Design review: a nanobody against an ArnR1-like winged helix-turn-helix protein

The target is an ArnR1-like winged helix-turn-helix domain-containing protein from Nitrososphaerota, and the sequence used may be just one domain of it.

Target sequence: MKYRSRTDIFASILQSANNPKGVGITTIMYKSFLSHYQLKKYLSIMLENDLIKLEAEEHLYKITEKGLRFLQLFSNINELIDTTKEYNI

The binder is a 120-residue nanobody (VHH), starting from this sequence: QVQLQESGGGLVQAGGSLRLSCAASGSTLSIYDVGWYRQAPGKEREFVAGIFTSGSTVYADSVKGRFTISRDNDTVYLQMNSLKPEDTAVYYCAAIRPYGGYAPSDDDYWGQGTQVTVSS

The predicted pose of the binder on its target:
Amino acid sequence: MKYRSRTDIFASILQSANNPKGVGITTIMYKSFLSHYQLKKYLSIMLENDLIKLEAEEHLYKITEKGLRFLQLFSNINELIDTTKEYNI
Amino acid sequence: QVQLQESGGGLVQAGGSLRLSCAASGSTLSIYDVGWYRQAPGKEREFVAGIFTSGSTVYADSVKGRFTISRDNDTVYLQMNSLKPEDTAVYYCAAIRPYGGYAPSDDDYWGQGTQVTVSS
């Protein structure tokens, strides 16, 4: 049994937050199949790397242009490989 | 507009098994990522298991090896084996769009919940 890779988790979070109006942390948590503790850790890294941004007044997360490019590259890589996996949270 | 219906909950002795089902009306679940969540009295709702449209699955550590999520066309199942009293909760399924689409109707869809009670 293994855990999802960091890139798999980043992609899941970005896909969950890909709404032009922004998305709240609870919605991201449910859509990405993460615990709230795990999500906060990954969001910290993703914010620092400008993959996602926080509109602090509204508490909404939005994907950045860099985040969209990350998803494009992730999708292209996954098209070349075909894996179905069982993960732990 | 998708409406989800959970079934299969009930009372079971520790060590027993239950199989939950999540079915949609108005659409198929095959185009959604589907998650199972549970909420015990006085606790926050927590993730249990999920299945992506790709067929990949995710499990909470507390249920790994005991629970199996699966998909059969329009229905998603949660097979729960070796049940423990701490598995007692209301179990909910949710259908989630696999891509972060732009459409205003990209809300998550939730079922009403089904009670699982595991007696010692």
């Amino acid at each position: 049994m293994k855990y999802r890779s960091r890139t798999d988790i980043f992609a899941s979070i970005l896909q969950s937050a890909n709404n032009p109006k922004g998305v709240g942390i609870t919605t991201i948590m449910y859509k990405s199949f993460l615990s709230h503790y795990q999500l906060k850790k990954y969001l910290s890294i993703m914010l620092e790397n400008d993959l996602i941004k926080l509109e602090a007044e509204e508490h909404l997360y939005k994907i950045t242009e860099k985040g969209l490019r990350f998803l494009q590259l992730f999708s292209n890589i996954n098209e070349l490989i075909d894996t179905t996996k069982e993960y732990n949270i | 507009q998708v409406q989800l219906q959970e079934s299969g909950g009930g009372l079971v002795q520790a060590g027993g098994s239950l199989r939950l089902s999540c079915a949609a009306s108005g659409s198929t679940l095959s185009i959604y990522d589907v998650g199972w969540y549970r909420q015990a009295p006085g606790k926050e709702r927590e993730f249990v298991a999920g299945i992506f449209t790709s067929g990949s699955t995710v499990y909470a550590d507390s249920v790994k090896g005991r629970f199996t999520i699966s998909r059969d066309n329009d229905t998603v199942y949660l097979q729960m084996n070796s049940l423990k009293p701490e598995d007692t909760a209301v179990y909910y399924c949710a259908a989630i769009r696999p891509y972060g689409g732009y459409a205003p109707s990209d809300d998550d869809y939730w079922g009403q919940g089904t009670q699982v009670t595991v007696s010692s």

Both chains are numbered sequentially, with no antibody numbering scheme. Every structure and outcome described here is a computational prediction, and none has been measured.

The starting site has two main parts. One is the end of a target helix, with Y30 and K31, and the loop residue F33 just beyond. Binder Y37 and W110 lie against Y30, F47 and F52 cover F33, and I96 and D108 meet K31, the latter through a salt bridge. The other is the target's C-terminal stretch, K85 to I89, which pairs backbone to backbone with binder T57 and Y59 in CDR2. Each trial is built on the baseline, the best design so far, and compared with it.

Trial 1 is P104G, and in a word the prediction is neutral. This CDR3 position has no lasting contact with the target as either proline or glycine, so freeing its backbone makes no evident difference. The starting design remains the baseline.

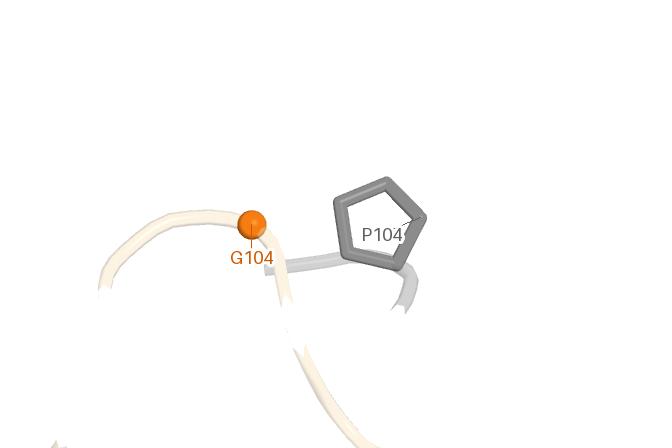
P104G, with the old binder laid onto the new pose and no target residue near enough to draw; close-ups show the old side chain in gray, the new in orange and target residues in blue. In every panel, a dashed line is a polar contact in that particular model; some don't hold up in repeat predictions, and the text doesn't count them.

Trial 2 flags F52Y/P104G as probably tighter than the baseline in the model. In CDR2, tyrosine keeps the ring contact with target F33 and adds a hydrogen bond to target R4, which the phenylalanine side chain cannot make. Binder Y99 also picks up target L71. G104 still has no steady partner and was neutral alone, so F52Y is the likely source of the gain. Both replacements are carried forward.

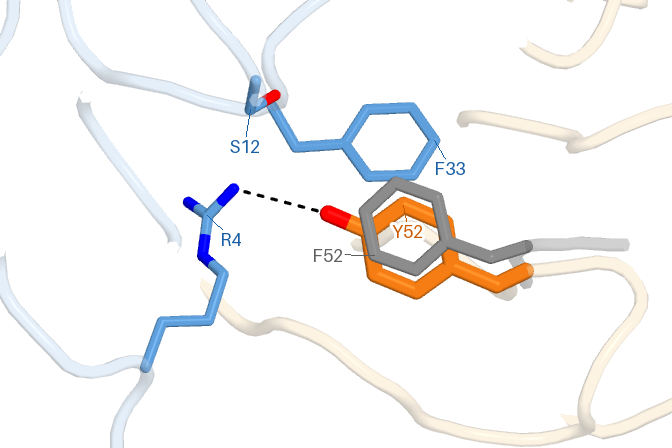
F52Y beside target R4, S12 and F33.

Trial 3 makes the change D108I, and the predicted hold on the target is tighter. By this stage the CDR3 aspartate only grazes target K31, whereas isoleucine settles against T27, Y30 and K31. A nonpolar side chain plausibly does more here, covering the tyrosine ring and the lysine's hydrocarbon stem, than a charge that is scarcely paired. The contact between binder Y99 and target L71 disappears, but the design still comes out ahead and becomes the baseline.

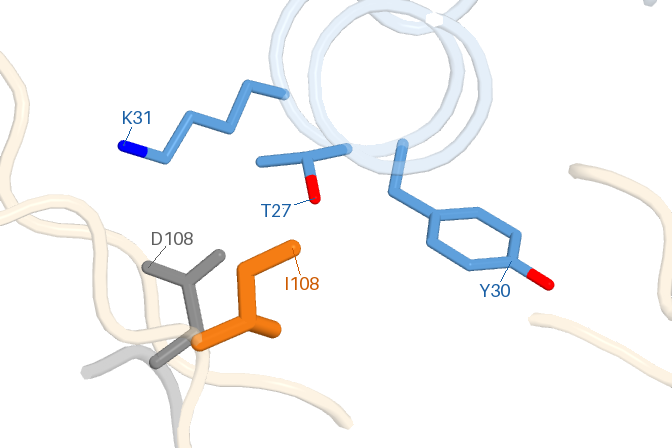
D108I beside target T27, Y30 and K31.

Trial 4 is Y52F/I96G/D106G, and the prediction, in short, is far worse. F52 gives up the hydrogen bond to target R4, and glycine at CDR3 position 96 removes the side chain that lay against target K31 and F33. G106 brushes target N19, T27 and K31, where the aspartate had no stable contact. New interactions from binder D61 to target N88 and from binder K64 to target E86 do not compensate. The losses at 52 and 96 are both plausible causes, but their shares cannot be separated. The baseline stands.

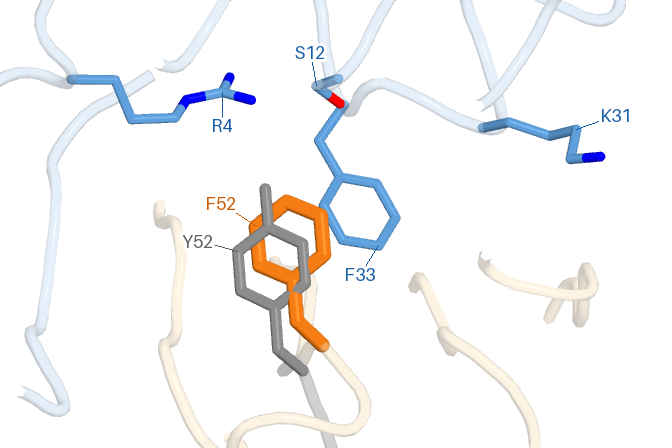
Y52F with target R4, S12, K31 and F33.

Trial 5 flags T57N/I96V as probably much looser than the baseline in the model. Binder position 57 loses its backbone hydrogen bonds to target K85 and Y87 and is left grazing M1 and K2. Any side-chain effect on those bonds would be indirect: threonine favors an extended strand more than asparagine does. The shorter V96 still reaches target K31 but no longer F33. Either replacement could contribute, and neither is kept.

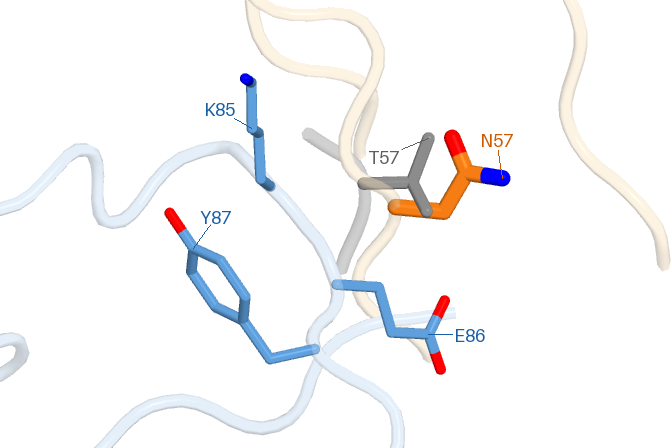
T57N alongside target K85, E86 and Y87.

Trial 6 makes the change Y59F/R97Y/D107K, with a tighter predicted hold. F59 retains the contact with target E86 and the backbone pairing with Y87 and I89, losing only the contact with M1. In CDR3, Y97 just reaches target K31, and K107 lacks even the faint contact the aspartate had with that residue. The gains appear elsewhere in the loop: the backbone of binder Y102 bonds to target N19, and binder S105 bonds to the backbone of target N18 and, through its own backbone, to K31. This suggests that CDR3 has settled into a better-fitting shape, though this trial cannot say which replacement is responsible. All three enter the baseline.

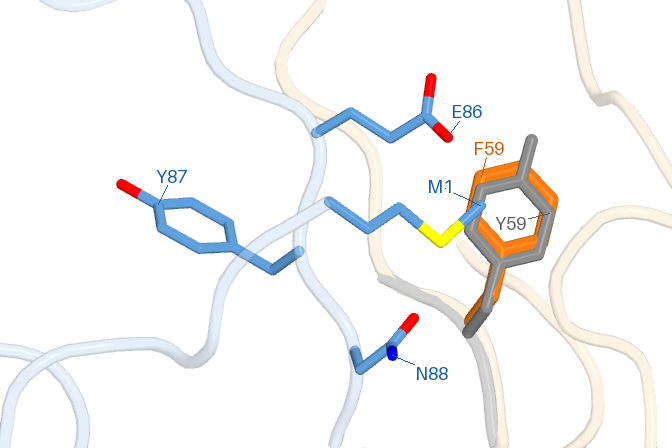
Y59F near target M1, E86, Y87 and N88.

Trial 7 is S54D/F59Y/A103N, and in a word the prediction is worse. CDR2 position 54 only skims target T84 as either residue. Y59 touches target M1 but loses E86 and its backbone pairing, and binder V58 leaves target Y87. In CDR3, N103 loses alanine's light contact with target N19 and P20, and the backbone bond from binder G101 to target N18 goes too. With both loops disturbed, no single replacement can be blamed, and the baseline is unchanged.

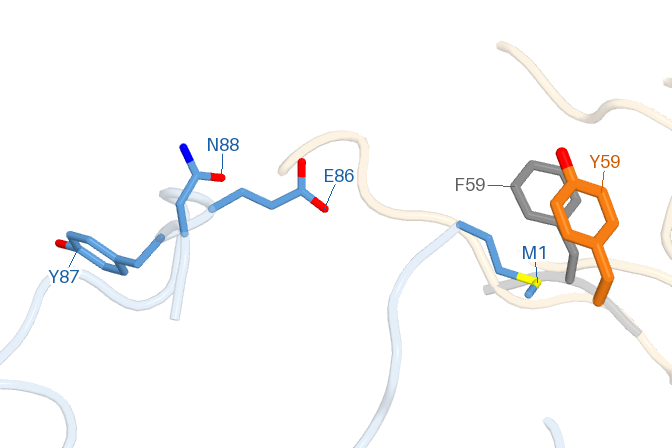
F59Y near target M1, E86, Y87 and N88.

Trial 8 flags F59Y alone as probably indistinguishable from the baseline in predicted binding. Tyrosine keeps the backbone pairing and the contact with target E86 and regains M1, while binder D61 adds a hydrogen bond to target Y3. Either ring therefore appears to serve, which points to the other replacements for the gain in trial 6 and the loss in trial 7. F59 stays.

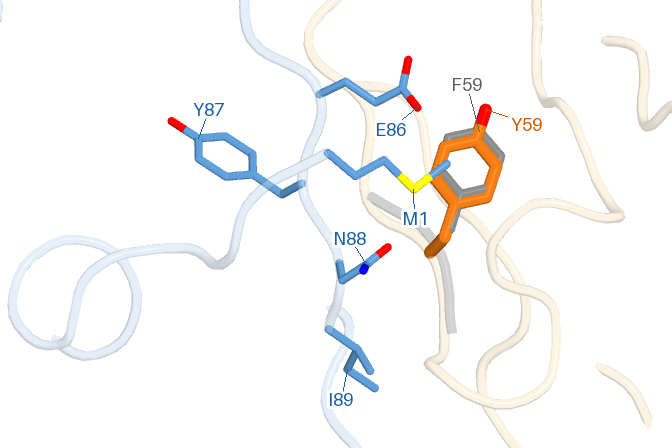
F59Y with target M1, E86, Y87, N88 and I89.

Trial 9 makes the change F59Y/K107D, and the predicted hold is looser. Position 59 keeps its contacts, and D107 grazes target K31, but the hydrogen bonds from binder Y102 and S105 to target N18, N19 and K31 vanish. Since F59Y is neutral alone, K107D is the likely cause. Lysine has no steady target partner here, so it may act through the shape of CDR3, or aspartate may draw the loop into a poorer arrangement. The baseline keeps K107.

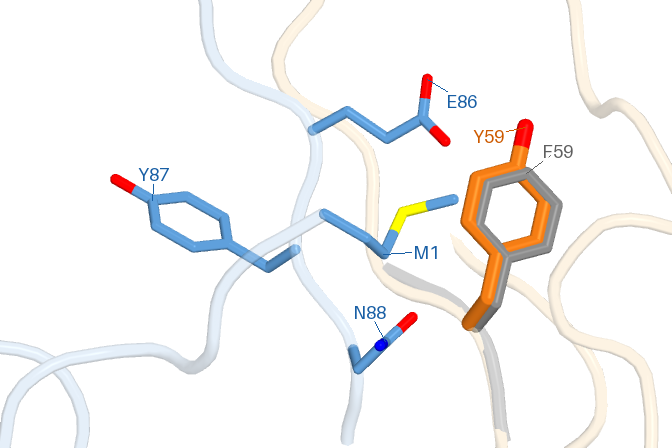
F59Y beside target M1, E86, Y87 and N88.

Trial 10 is A103N by itself, and the one-word prediction is worse. Alanine sits lightly against target N19 and P20, while asparagine finds no lasting contact. Its binder neighbors also let go: Y102 loses its bond to target N19, S105 its bond to N18, and D106 its contact with V23. The larger, polar side chain seems to fit poorly where the two loops approach each other. A103 is retained.

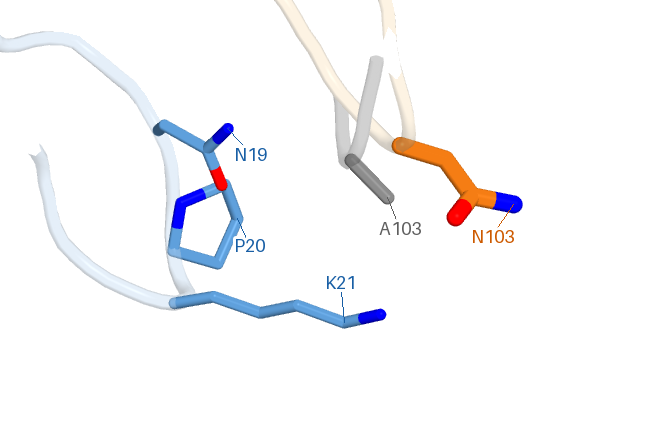
A103N next to target N19, P20 and K21.

Trial 11 flags G104N as probably no different from the baseline in predicted binding. Both residues make only glancing contact with target N19. Together with the first trial, this suggests that position 104 is tolerant, unlike its neighbor 103. The baseline keeps glycine.

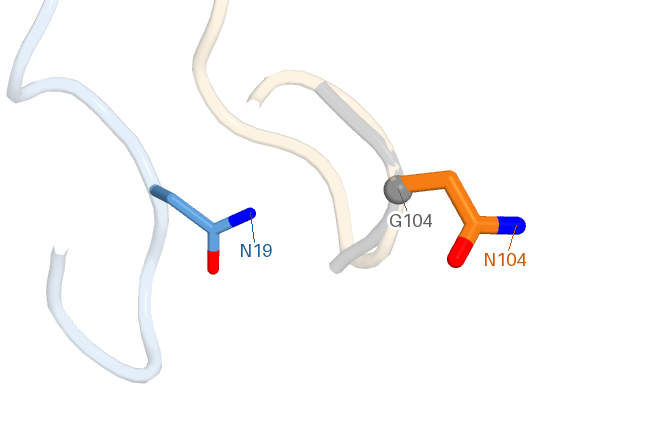
G104N next to target N19.

Trial 12 makes the change D106G, and the predicted hold is looser. In this baseline the aspartate hydrogen-bonds to target N19 and rests on V23, whereas glycine merely brushes K31. The backbone bonds from binder G101 and Y102 to target N18 and N19 also go, as does the contact of binder V58 with target I89. D106 had no steady partner at trial 4, but it now appears to help anchor CDR3, and it stays.

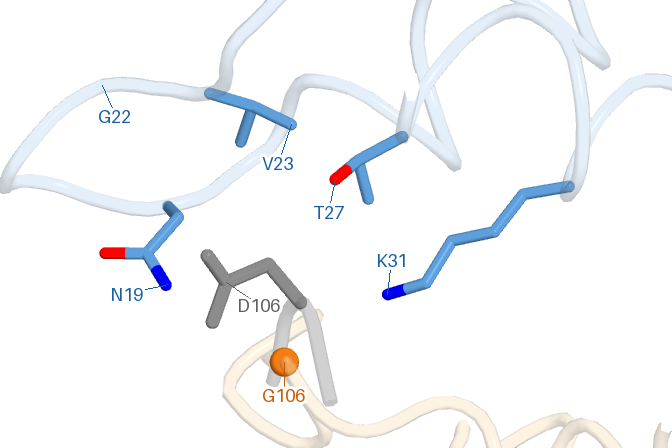
D106G with target N19, G22, V23, T27 and K31.

Trial 13 is S54D/F59Y/G100R, and the prediction, in short, is far worse. The binder shifts on the target. D54 and R100 lose the faint contacts their predecessors made with target T84 and N18. The strand pairing comes apart as well: binder S56 and T57 lose their bonds to target K85, Y59 is left with only M1, and binder F47 leaves target I89. Arginine may be too bulky for this glycine position in CDR3, or aspartate may unsettle CDR2, but neither is tested alone. The design is set aside.

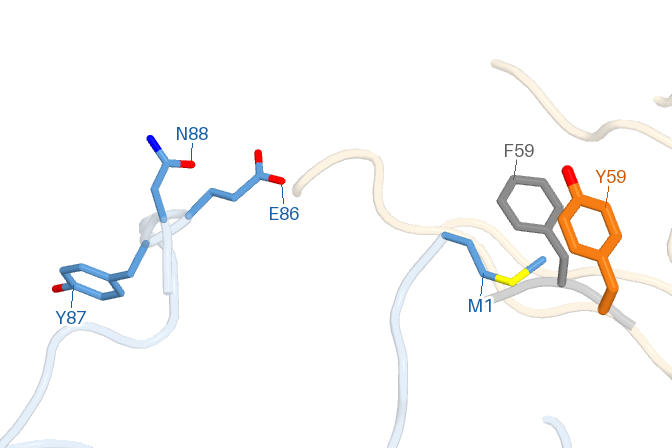
F59Y near target M1, E86, Y87 and N88.

Trial 14 flags Y102W as probably on a par with the baseline in predicted binding. This CDR3 residue bonds to target N19 through its backbone, and tryptophan preserves that bond, which may be why the larger ring matters little. Binder A103 gains a contact with target K21 without a clear benefit. Y102 stays.

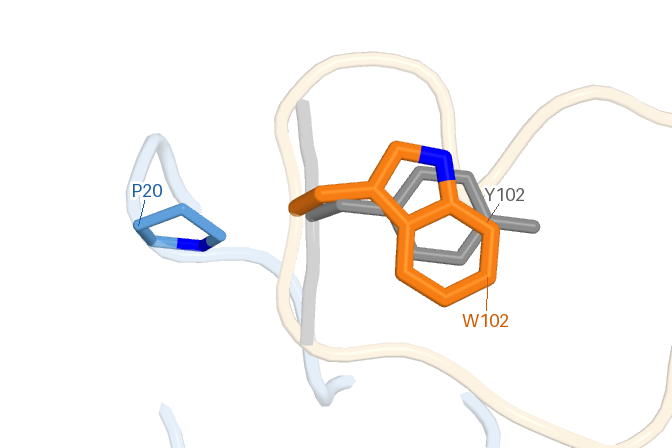
Y102W beside target P20.

Trial 15 makes the change F59Y/A103N/K107D, with a looser predicted hold. Position 59 keeps its pairing and binder D61 engages target Y3, but neither N103 nor D107 holds a target contact, and binder G101, Y102 and S105 lose their bonds to target N18 and N19. As in trials 9 and 10, an intact CDR2 pairing does not appear to make up for a detached CDR3. The baseline stands.

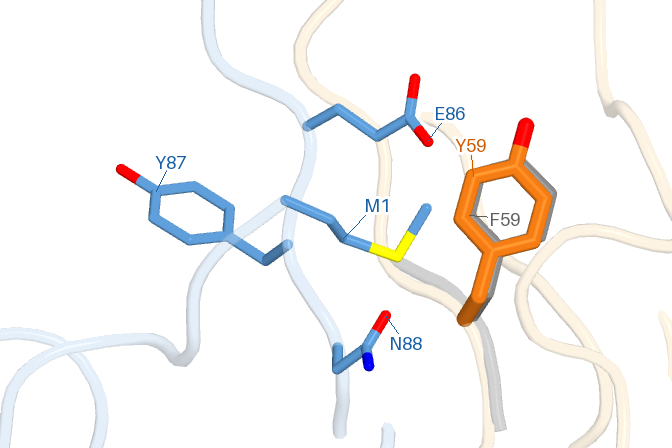
F59Y alongside target M1, E86, Y87 and N88.

Trial 16 is F59Y/A103N, and in a word the prediction is worse. N103 again leaves target N19 and P20, and the backbone bonds from binder G101 and Y102 are lost. Y59 also drops its pairing and only grazes target N88, a loss not seen with either replacement alone and without an obvious cause. The outcome matches that of A103N by itself, and neither replacement is kept.

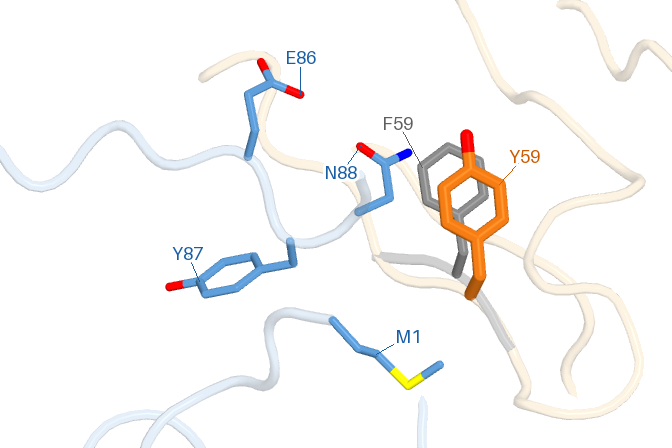
F59Y with target M1, E86, Y87 and N88.

The best design overall is the one from trial 6, carrying F52Y/Y59F/R97Y/P104G/D107K/D108I. It is predicted to bind far better than the starting design, and its modelled interface is a confident one.

Final sequence: QVQLQESGGGLVQAGGSLRLSCAASGSTLSIYDVGWYRQAPGKEREFVAGIYTSGSTVFADSVKGRFTISRDNDTVYLQMNSLKPEDTAVYYCAAIYPYGGYAGSDKIYWGQGTQVTVSS

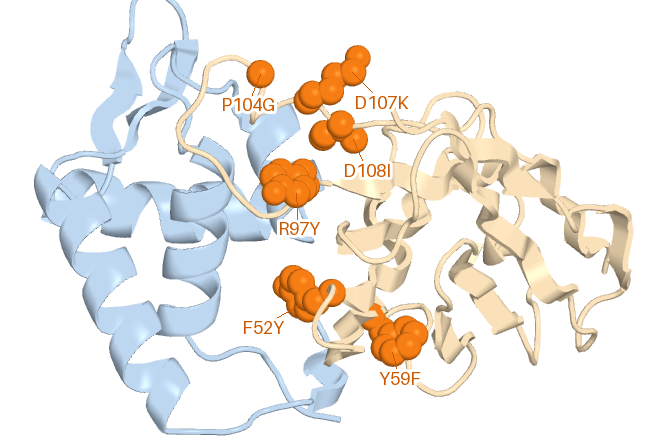
The whole final complex, with the target in pale blue, the binder in pale orange and the side chains that differ from the start as orange spheres.

The predictions favor a binder that holds this target in three places. Around target Y30, K31 and F33, they favor aromatic and nonpolar side chains: binder Y37, F47 and W110, isoleucine at 96 and 108, and tyrosine at 52, whose hydroxyl can reach target R4. Along target K85 to I89, they favor intact backbone pairing with binder residues 56 to 59, with T57 and V58 retained and either phenylalanine or tyrosine at 59. At target N18 and N19, they favor a CDR3 that lies close enough for binder G101, Y102 and S105 to hydrogen-bond, apparently supported by a small A103, an aspartate at 106 and lysine rather than aspartate at 107. Position 104 tolerates the residues tried, and 102 accepts tyrosine or tryptophan.

The predictions argue against A103N, D106G and a return to aspartate at 107 or 108. Shrinking I96, T57N, S54D and G100R also deserve caution, although each appears only in combinations, so its individual cost is unknown.